Reading a Helical Minibinder on an Inorganic Diphosphatase, One Mutation at a Time

The target is an inorganic diphosphatase from a candidate bacterial phylum; the chain shown may be one domain of it.

Target sequence: MKIYLSHSTNYDYEKDLYGPLKTSSMGREHQILFPHDTENSSANSKDPILHGDLVIAEVSYPSTGQGIELGWANDGDMPILCIYKKNAKISSALRFITNELIEYENEEDMLNKLTTWLSAKN

The binder is a 92-residue minibinder.

Starting design: HPTPEEIRRALERLARLLRSLIVIVDFAKNEMISGIAKMKDIIANGDGGKDVPEADKEKMRETIKIYRVLIPIAIEILEMLPEALAETEGML

In silico complex, binder last:
């Protein structure tokens, strides 16, 4: 699948999100776009979102840019999967654009739940 | 004179747009609220324990003033949009 990874820059996403995903089976089995990698940092995110297969959104941290990305995804009728840390206060507005929300406790739990969810969609 | 199918498609498109707008506005509101808290802490306590230049503090104070105007507007929009969505979906 072509997967756009939507997330806030308000945390250490390179360590806690990019690293785990890049070294996982997901990183080998799917085309994951990492928007803030150097080769992607100047790209407009609307086209990759609308021309991919899935948006995975880490929604634990508030970000206006992520809200815009999710608005584009929903307007284009793209599948959206949201993941969030246990105890994060996530937006109640997410219920308007997706029913697919996954709480995770740690890095291993995040990867296991993502892998299981992606396997069930194929 | 639009057909019932054309009316239904227009209502479905409008509902999708309203759902997107709710998410966009709510995320912007949440970032502004969190941003005020963070900027106030930096002004009072520095950034990572280091004092910041006074010019940066002044920019933060100006941004806080702007956010304090925008947040109530965003809240009012978030009261209106779900009602508009419910009306639109009720026509389907």

All structures here are computed models, and every effect on binding comes from a computed judgement of the interface, not from a laboratory measurement.

The starting design lays one long helix, helix 1, across the target, while helix 2 adds a single contact through L85. Three kinds of chemistry share the surface. In the middle, the binder's F27 packs on the target's S63, Q66, G67, L70, S91 and L94, with V23 and I24 beside it on L70, A93, I97, I68 and G71. Towards the start of the helix, R13 forms a salt bridge with the target's D75, R16 lies against N74 and D75, and R19 packs on F96 while its side chain hydrogen-bonds to that residue's backbone. Further along, D26 hydrogen-bonds to the target's S91, and E31 to T64. S20 sits close to the target's G71, with hydrogen bonds around it. Each variant below is compared with the running best, which at first is this design.

1. The first variant carries two mutations, R16K and F27Y. Together they are expected to reduce affinity strongly, so the starting design remains the running best. At position 16 little seems lost: K16 still packs on the target's N74 and D75, and it gains a salt bridge with D77 and a side-chain hydrogen bond to the backbone of D75. At position 27 the tyrosine keeps most of the phenylalanine's contacts but no longer packs on L70. Tyrosine's added hydroxyl is polar, which may suit this partly greasy site less well, though the pair alone cannot say which mutation matters.

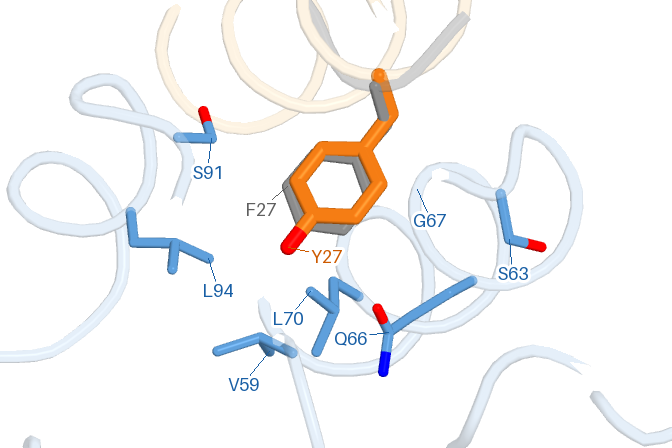
F27Y in close-up, with the old side chain gray, the new one orange and the target's V59, S63, Q66, G67, L70, S91 and L94 in blue. Each close-up shows one of several predicted models, with close polar atoms joined by dashes; some don't hold up in repeat predictions, and the text doesn't count them.

2. Next comes a single mutation, E31D, near the target's P62, S63 and T64. It is expected to enhance affinity, and the variant becomes the running best. Both side chains are negatively charged; aspartate is simply shorter. The contacts are the same before and after: packing on P62 and S63, and side-chain hydrogen bonds to both the backbone and the side chain of T64. They therefore do not explain the gain. A better fit for the shorter acid is possible, but remains a guess.

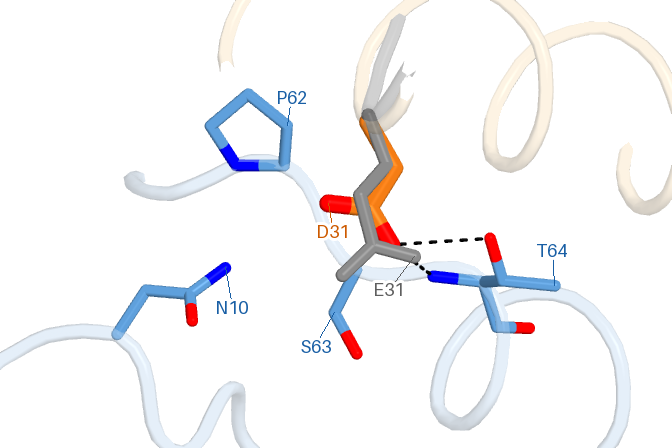
E31D in close-up, with the target's N10, P62, S63 and T64.

3. This variant combines F27W with D31G. The expected result is a strong reduction in affinity, and the running best keeps F27 and D31. The larger tryptophan actually gains contacts, packing on the target's V59 and S63 as well as the earlier residues and hydrogen-bonding to Q66. Position 31 goes the other way: G31 hardly meets P62, and both hydrogen bonds to T64 vanish. Glycine has no side chain with which to make them, a likely part of the loss. Nearby, I24 loses I68 and N30 loses P62. The two mutations cannot be separated here.

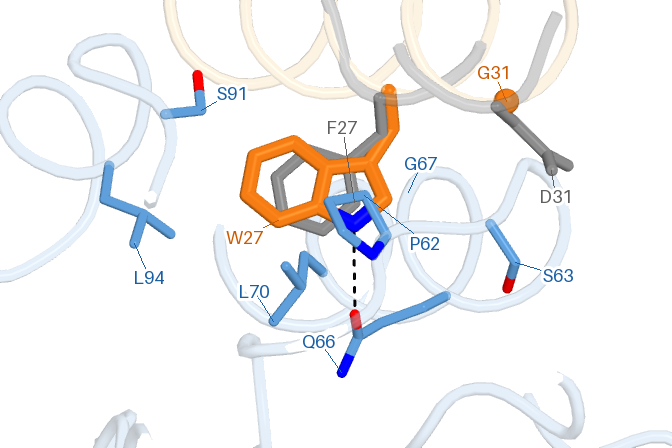
F27W and D31G in close-up, with the target's P62, S63, Q66, G67, L70, S91 and L94.

4. F27Y returns, now paired with A28V. This variant is expected to reduce affinity, plainly but less drastically than the one before, and is not carried forward. Y27 keeps its packing on the target's Q66, G67, L70, S91 and L94 and adds a hydrogen bond to Q66. V28, although bulkier than alanine, has less contact with T64. Elsewhere R13 gains a salt bridge with D75, while I24 loses I68 and D31 loses P62. The added polar contact evidently does not make up for the rest, but the contacts do not show which mutation is responsible.

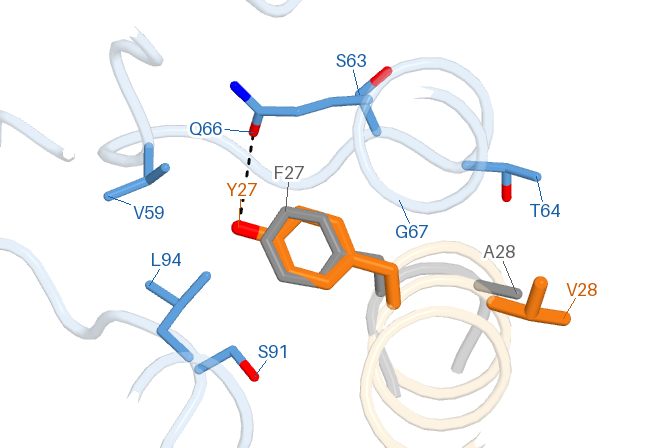
F27Y and A28V in close-up, with the target's V59, S63, T64, Q66, G67, S91 and L94.

5. Two mutations on the same helix, S20P and V23L, make up this variant. Affinity is expected to fall strongly, and the running best stands. Before the change, S20 packs on the target's G71 and hydrogen-bonds to its backbone and to the side chain of N74, while V23 packs on A93 and I97. Afterwards the model no longer places either residue reliably, so new contacts cannot be read. Proline tends to disrupt a helix when placed inside it, which probably contributes; the effect of V23L stays unresolved.

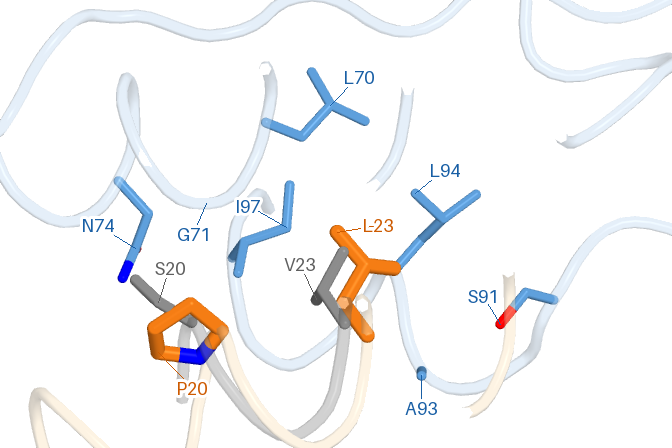
S20P and V23L in close-up, with the target's L70, G71, N74, S91, A93, L94 and I97.

6. Here L17H and S34A are made together. The pair is expected to enhance affinity, and both mutations join E31D in the running best. L17 had no steady contact with the target; H17 hydrogen-bonds to D75. S34 packs on P62, and A34 does the same without the hydroxyl. S20 also gains a hydrogen bond to D75. The new polar contacts at D75 are a plausible source of the gain, but the share owed to each mutation is unknown.

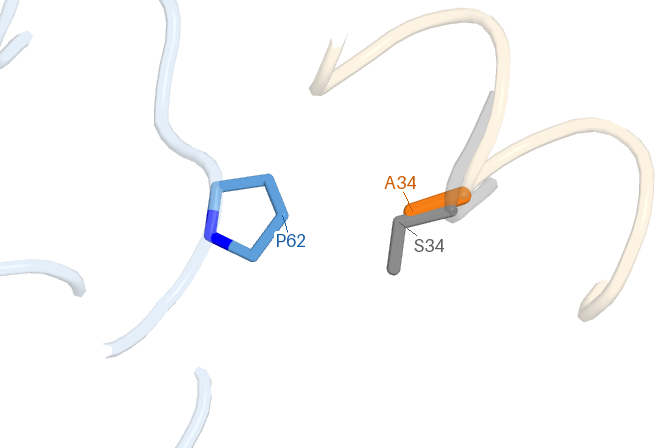
S34A in close-up, with the target's P62.

7. A single mutation, V23T, exchanges one side chain for another of similar size. It is nevertheless expected to reduce affinity strongly, and V23 is kept. Valine packs on the target's A93 and I97; threonine retains only I97. Since the sizes are close, the likelier problem is threonine's polar hydroxyl in a hydrophobic spot.

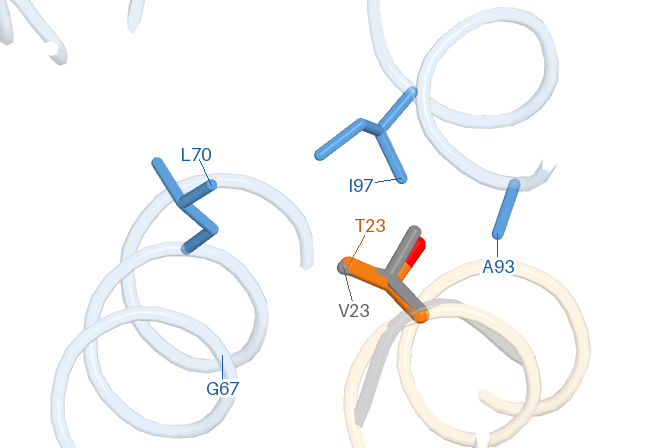
V23T in close-up, with the target's G67, L70, A93 and I97.

8. One helix position further on, the mutation is I24H. A strong reduction in affinity is expected, so I24 remains. The isoleucine packs on the target's I68 and G71, whereas the histidine keeps I68 and loses G71. Replacing a greasy side chain with a more polar ring probably weakens the packing here.

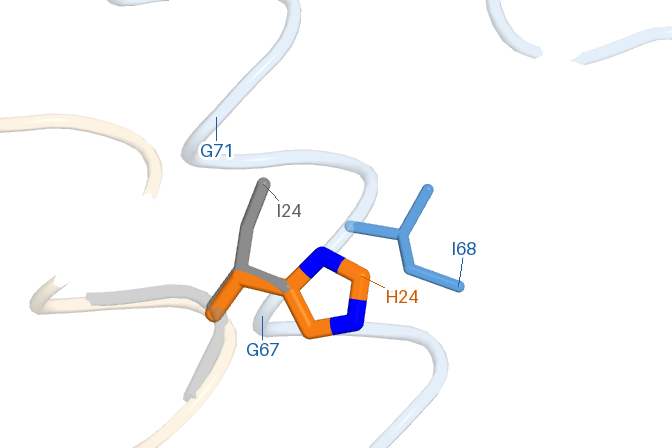
I24H in close-up, with the target's G67, I68 and G71.

9. D26T removes a negative charge beside the target's S91. This variant, too, is expected to bind much more weakly, and the running best is unchanged. D26 hydrogen-bonds to S91 and packs on A93; T26 keeps the packing but not the hydrogen bond. F27 also loses its contact with S91, while V23 gains one with L70. The lost hydrogen bond is the most direct explanation, though an inferred one.

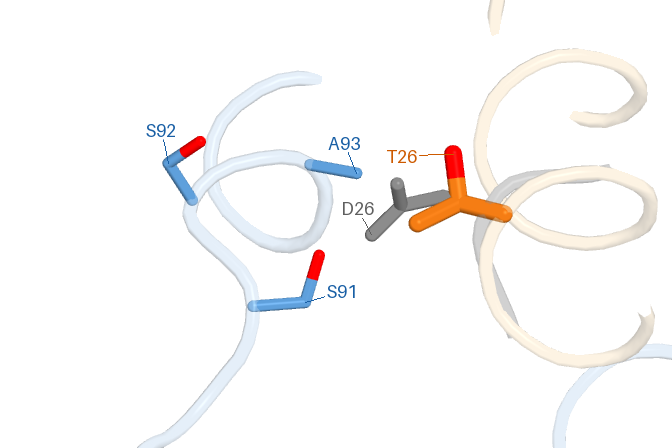
D26T in close-up, with the target's S91, S92 and A93.

10. R19E and F27E place two acids on the interface at once. They are expected to reduce affinity strongly, and neither is carried forward. R19 had packed on the target's F96 and hydrogen-bonded to its backbone, and F27 had filled the central site; the model gives neither glutamate a reliable position. A charged side chain is a poor replacement for an aromatic ring against residues such as L70 and L94, but R19E may also contribute.

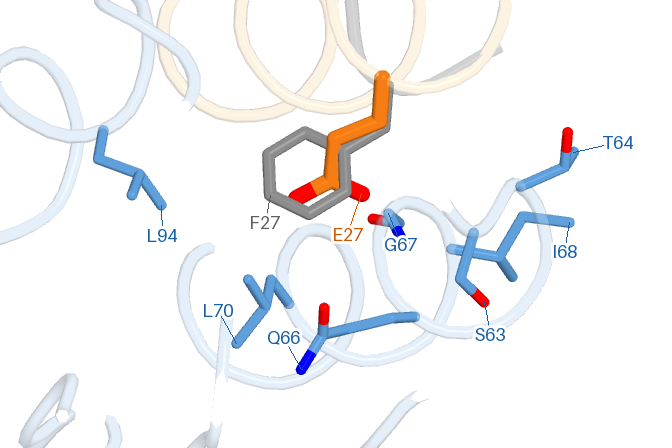
F27E, laid onto the earlier design's pose, with the target's S63, T64, Q66, G67, I68, L70 and L94.

11. R16K is now tried alone. Affinity is expected to stay about the same, and the running best keeps R16. The arginine packs on the target's N74, D75 and D77, forms a salt bridge with D77 and hydrogen-bonds through its side chain to the backbone of N74. Lysine loses that hydrogen bond and the packing on D77 but keeps the salt bridge. The preserved positive charge may be what matters. This result also shifts suspicion for the first variant towards F27Y, with the caution that the surrounding design has since changed.

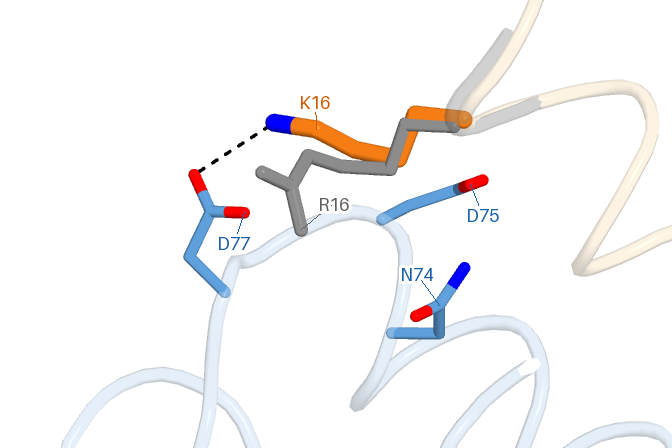
R16K in close-up, with the target's N74, D75 and D77.

12. The next pair is R16E and F27D. It is expected to reduce affinity strongly, leaving the running best in place. Neither new side chain has a dependable position in the model. E16 would put a negative charge near the target's D75 and D77, where like charges repel, and D27 would replace the central ring with a small charged group. Both are reasonable causes, and the variant cannot rank them.

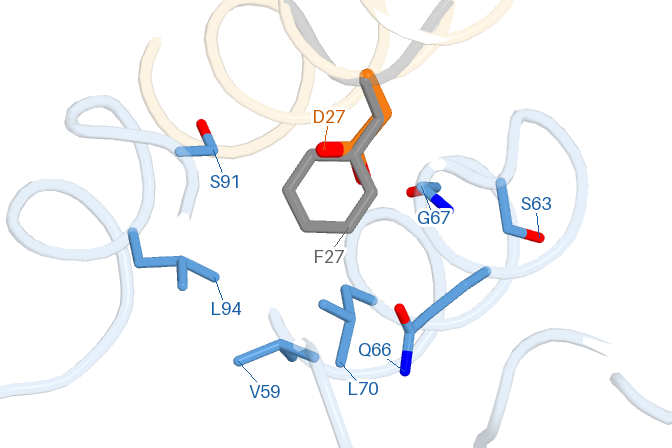
F27D, laid onto the earlier design's pose, with the target's V59, S63, Q66, G67, L70, S91 and L94.

13. V23S and L85I touch both helices. Together they are expected to weaken binding strongly, and both original residues stay. V23 had packed on the target's A93 and I97, and L85 on F96; neither replacement is placed with confidence. Serine is smaller and more polar than valine, which fits a loss of hydrophobic packing, but the part played by L85I is not isolated.

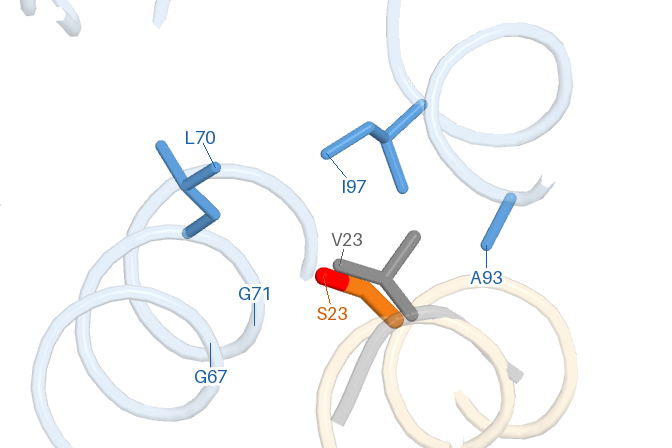
V23S in close-up, with the target's G67, L70, G71, A93 and I97.

14. With R19F, an aromatic ring faces the target's F96. The expected outcome is again a strong reduction in affinity, and R19 is retained. F19 still packs on F96 but cannot make the arginine's side-chain hydrogen bond to that residue's backbone, and L85 loses its own contact with F96. Packing alone does not appear to be enough here.

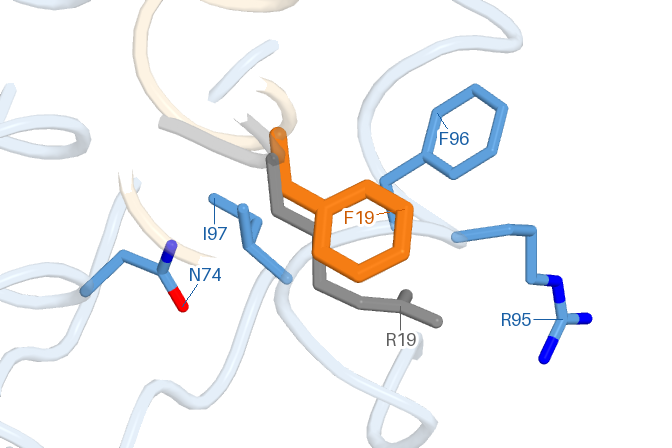
R19F in close-up, with the target's N74, R95, F96 and I97.

15. D31V tests a greasy side chain at the position near T64. It is expected to reduce affinity, though not among the largest losses, and D31 stays. V31 still packs on the target's P62, S63 and T64, but both side-chain hydrogen bonds to T64 disappear, as a nonpolar side chain would require. I24 also loses I68.

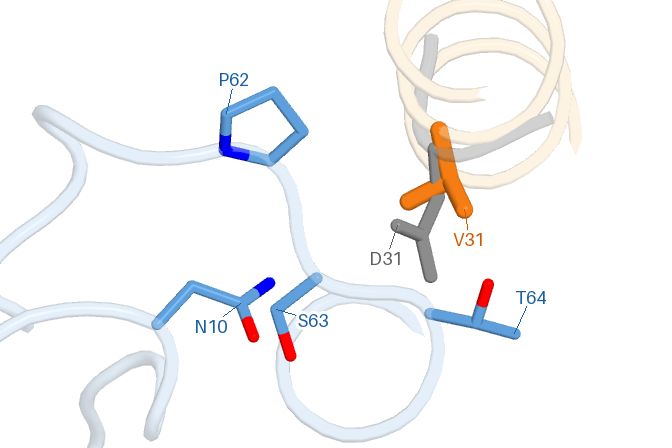
D31V in close-up, with the target's N10, P62, S63 and T64.

16. I7T lies on helix 1, away from the target. Affinity is expected to be essentially unchanged, and the running best is not altered. Neither the isoleucine nor the threonine has a steady contact with the target, which agrees with the flat result.

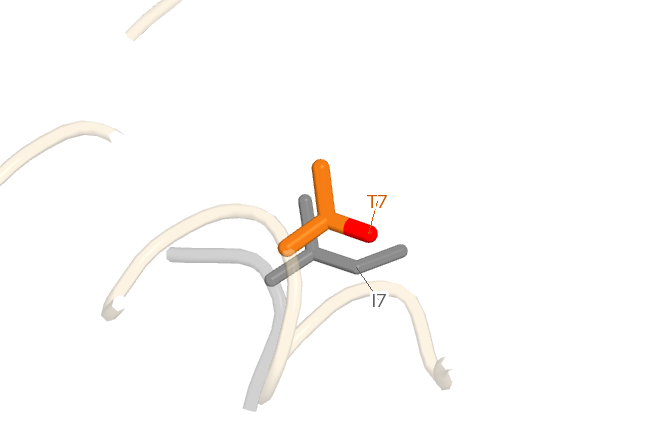
I7T in close-up, with no target residue near enough to be drawn.

17. The mutation N30H enlarges a side chain at the edge of the interface. It is expected to make little difference to affinity, so N30 is kept. H30 packs on the target's P62 and S91, which N30 only grazed. F27 gains V59 and P62, and V23 gains L70, but D31 loses P62 and T64 packing and A34 loses P62. Gains and losses may roughly cancel.

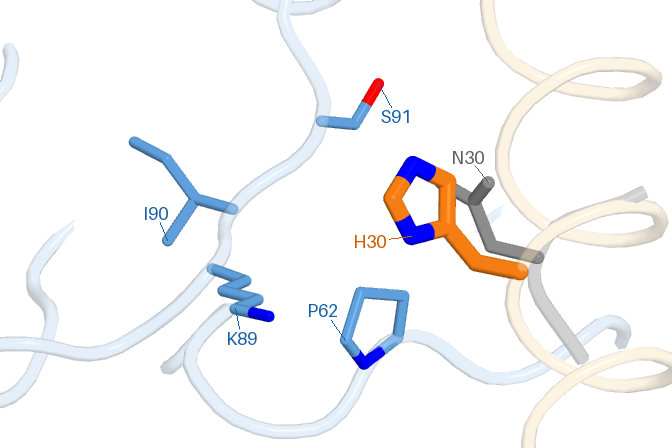
N30H in close-up, with the target's P62, K89, I90 and S91.

The overall best is therefore the design carrying L17H, E31D and S34A, which is expected to bind far more strongly than the starting design.

Final design: HPTPEEIRRALERLARHLRSLIVIVDFAKNDMIAGIAKMKDIIANGDGGKDVPEADKEKMRETIKIYRVLIPIAIEILEMLPEALAETEGML

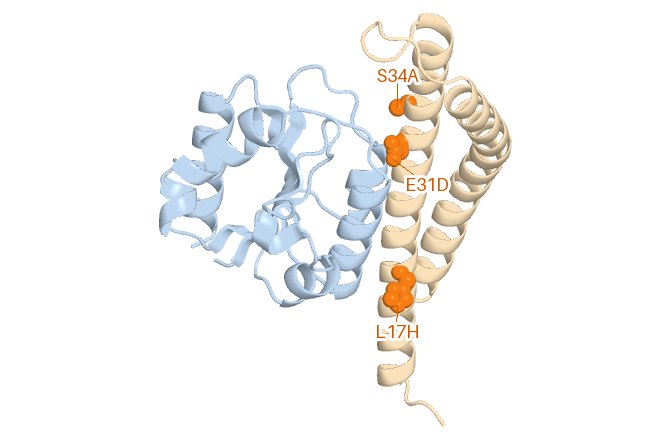
The whole final complex, with the target pale blue, the binder pale orange and the side chains that differ from the start as orange spheres.

What this target wants from a binder

The predictions favor a helix with a greasy centre and well-placed polar groups around it. V23 and I24 should stay hydrophobic: V23T and I24H each cost much on their own. F27 fills the site around the target's L70 and L94, and every variant that replaces it fares worse. Each of those also carries a second mutation, so the case for phenylalanine is strong but not isolated.

Around that centre, specific polar contacts matter. R19 pairs packing on F96 with a hydrogen bond, and phenylalanine supplies only the first. D26 is favored for its hydrogen bond to S91, and D31 for those to T64, with aspartate preferred to glutamate and valine. Position 16 accepts arginine or lysine near D75 and D77; an acid there looks unwise, though it was tried only alongside F27D. H17 and A34 are favored as a pair.

The main things to avoid are polar or charged replacements in the greasy centre, loss of the hydrogen-bonding side chains at 19, 26 and 31, and, more tentatively, proline within the helix. Positions 7 and 30 appear tolerant of the single changes tried.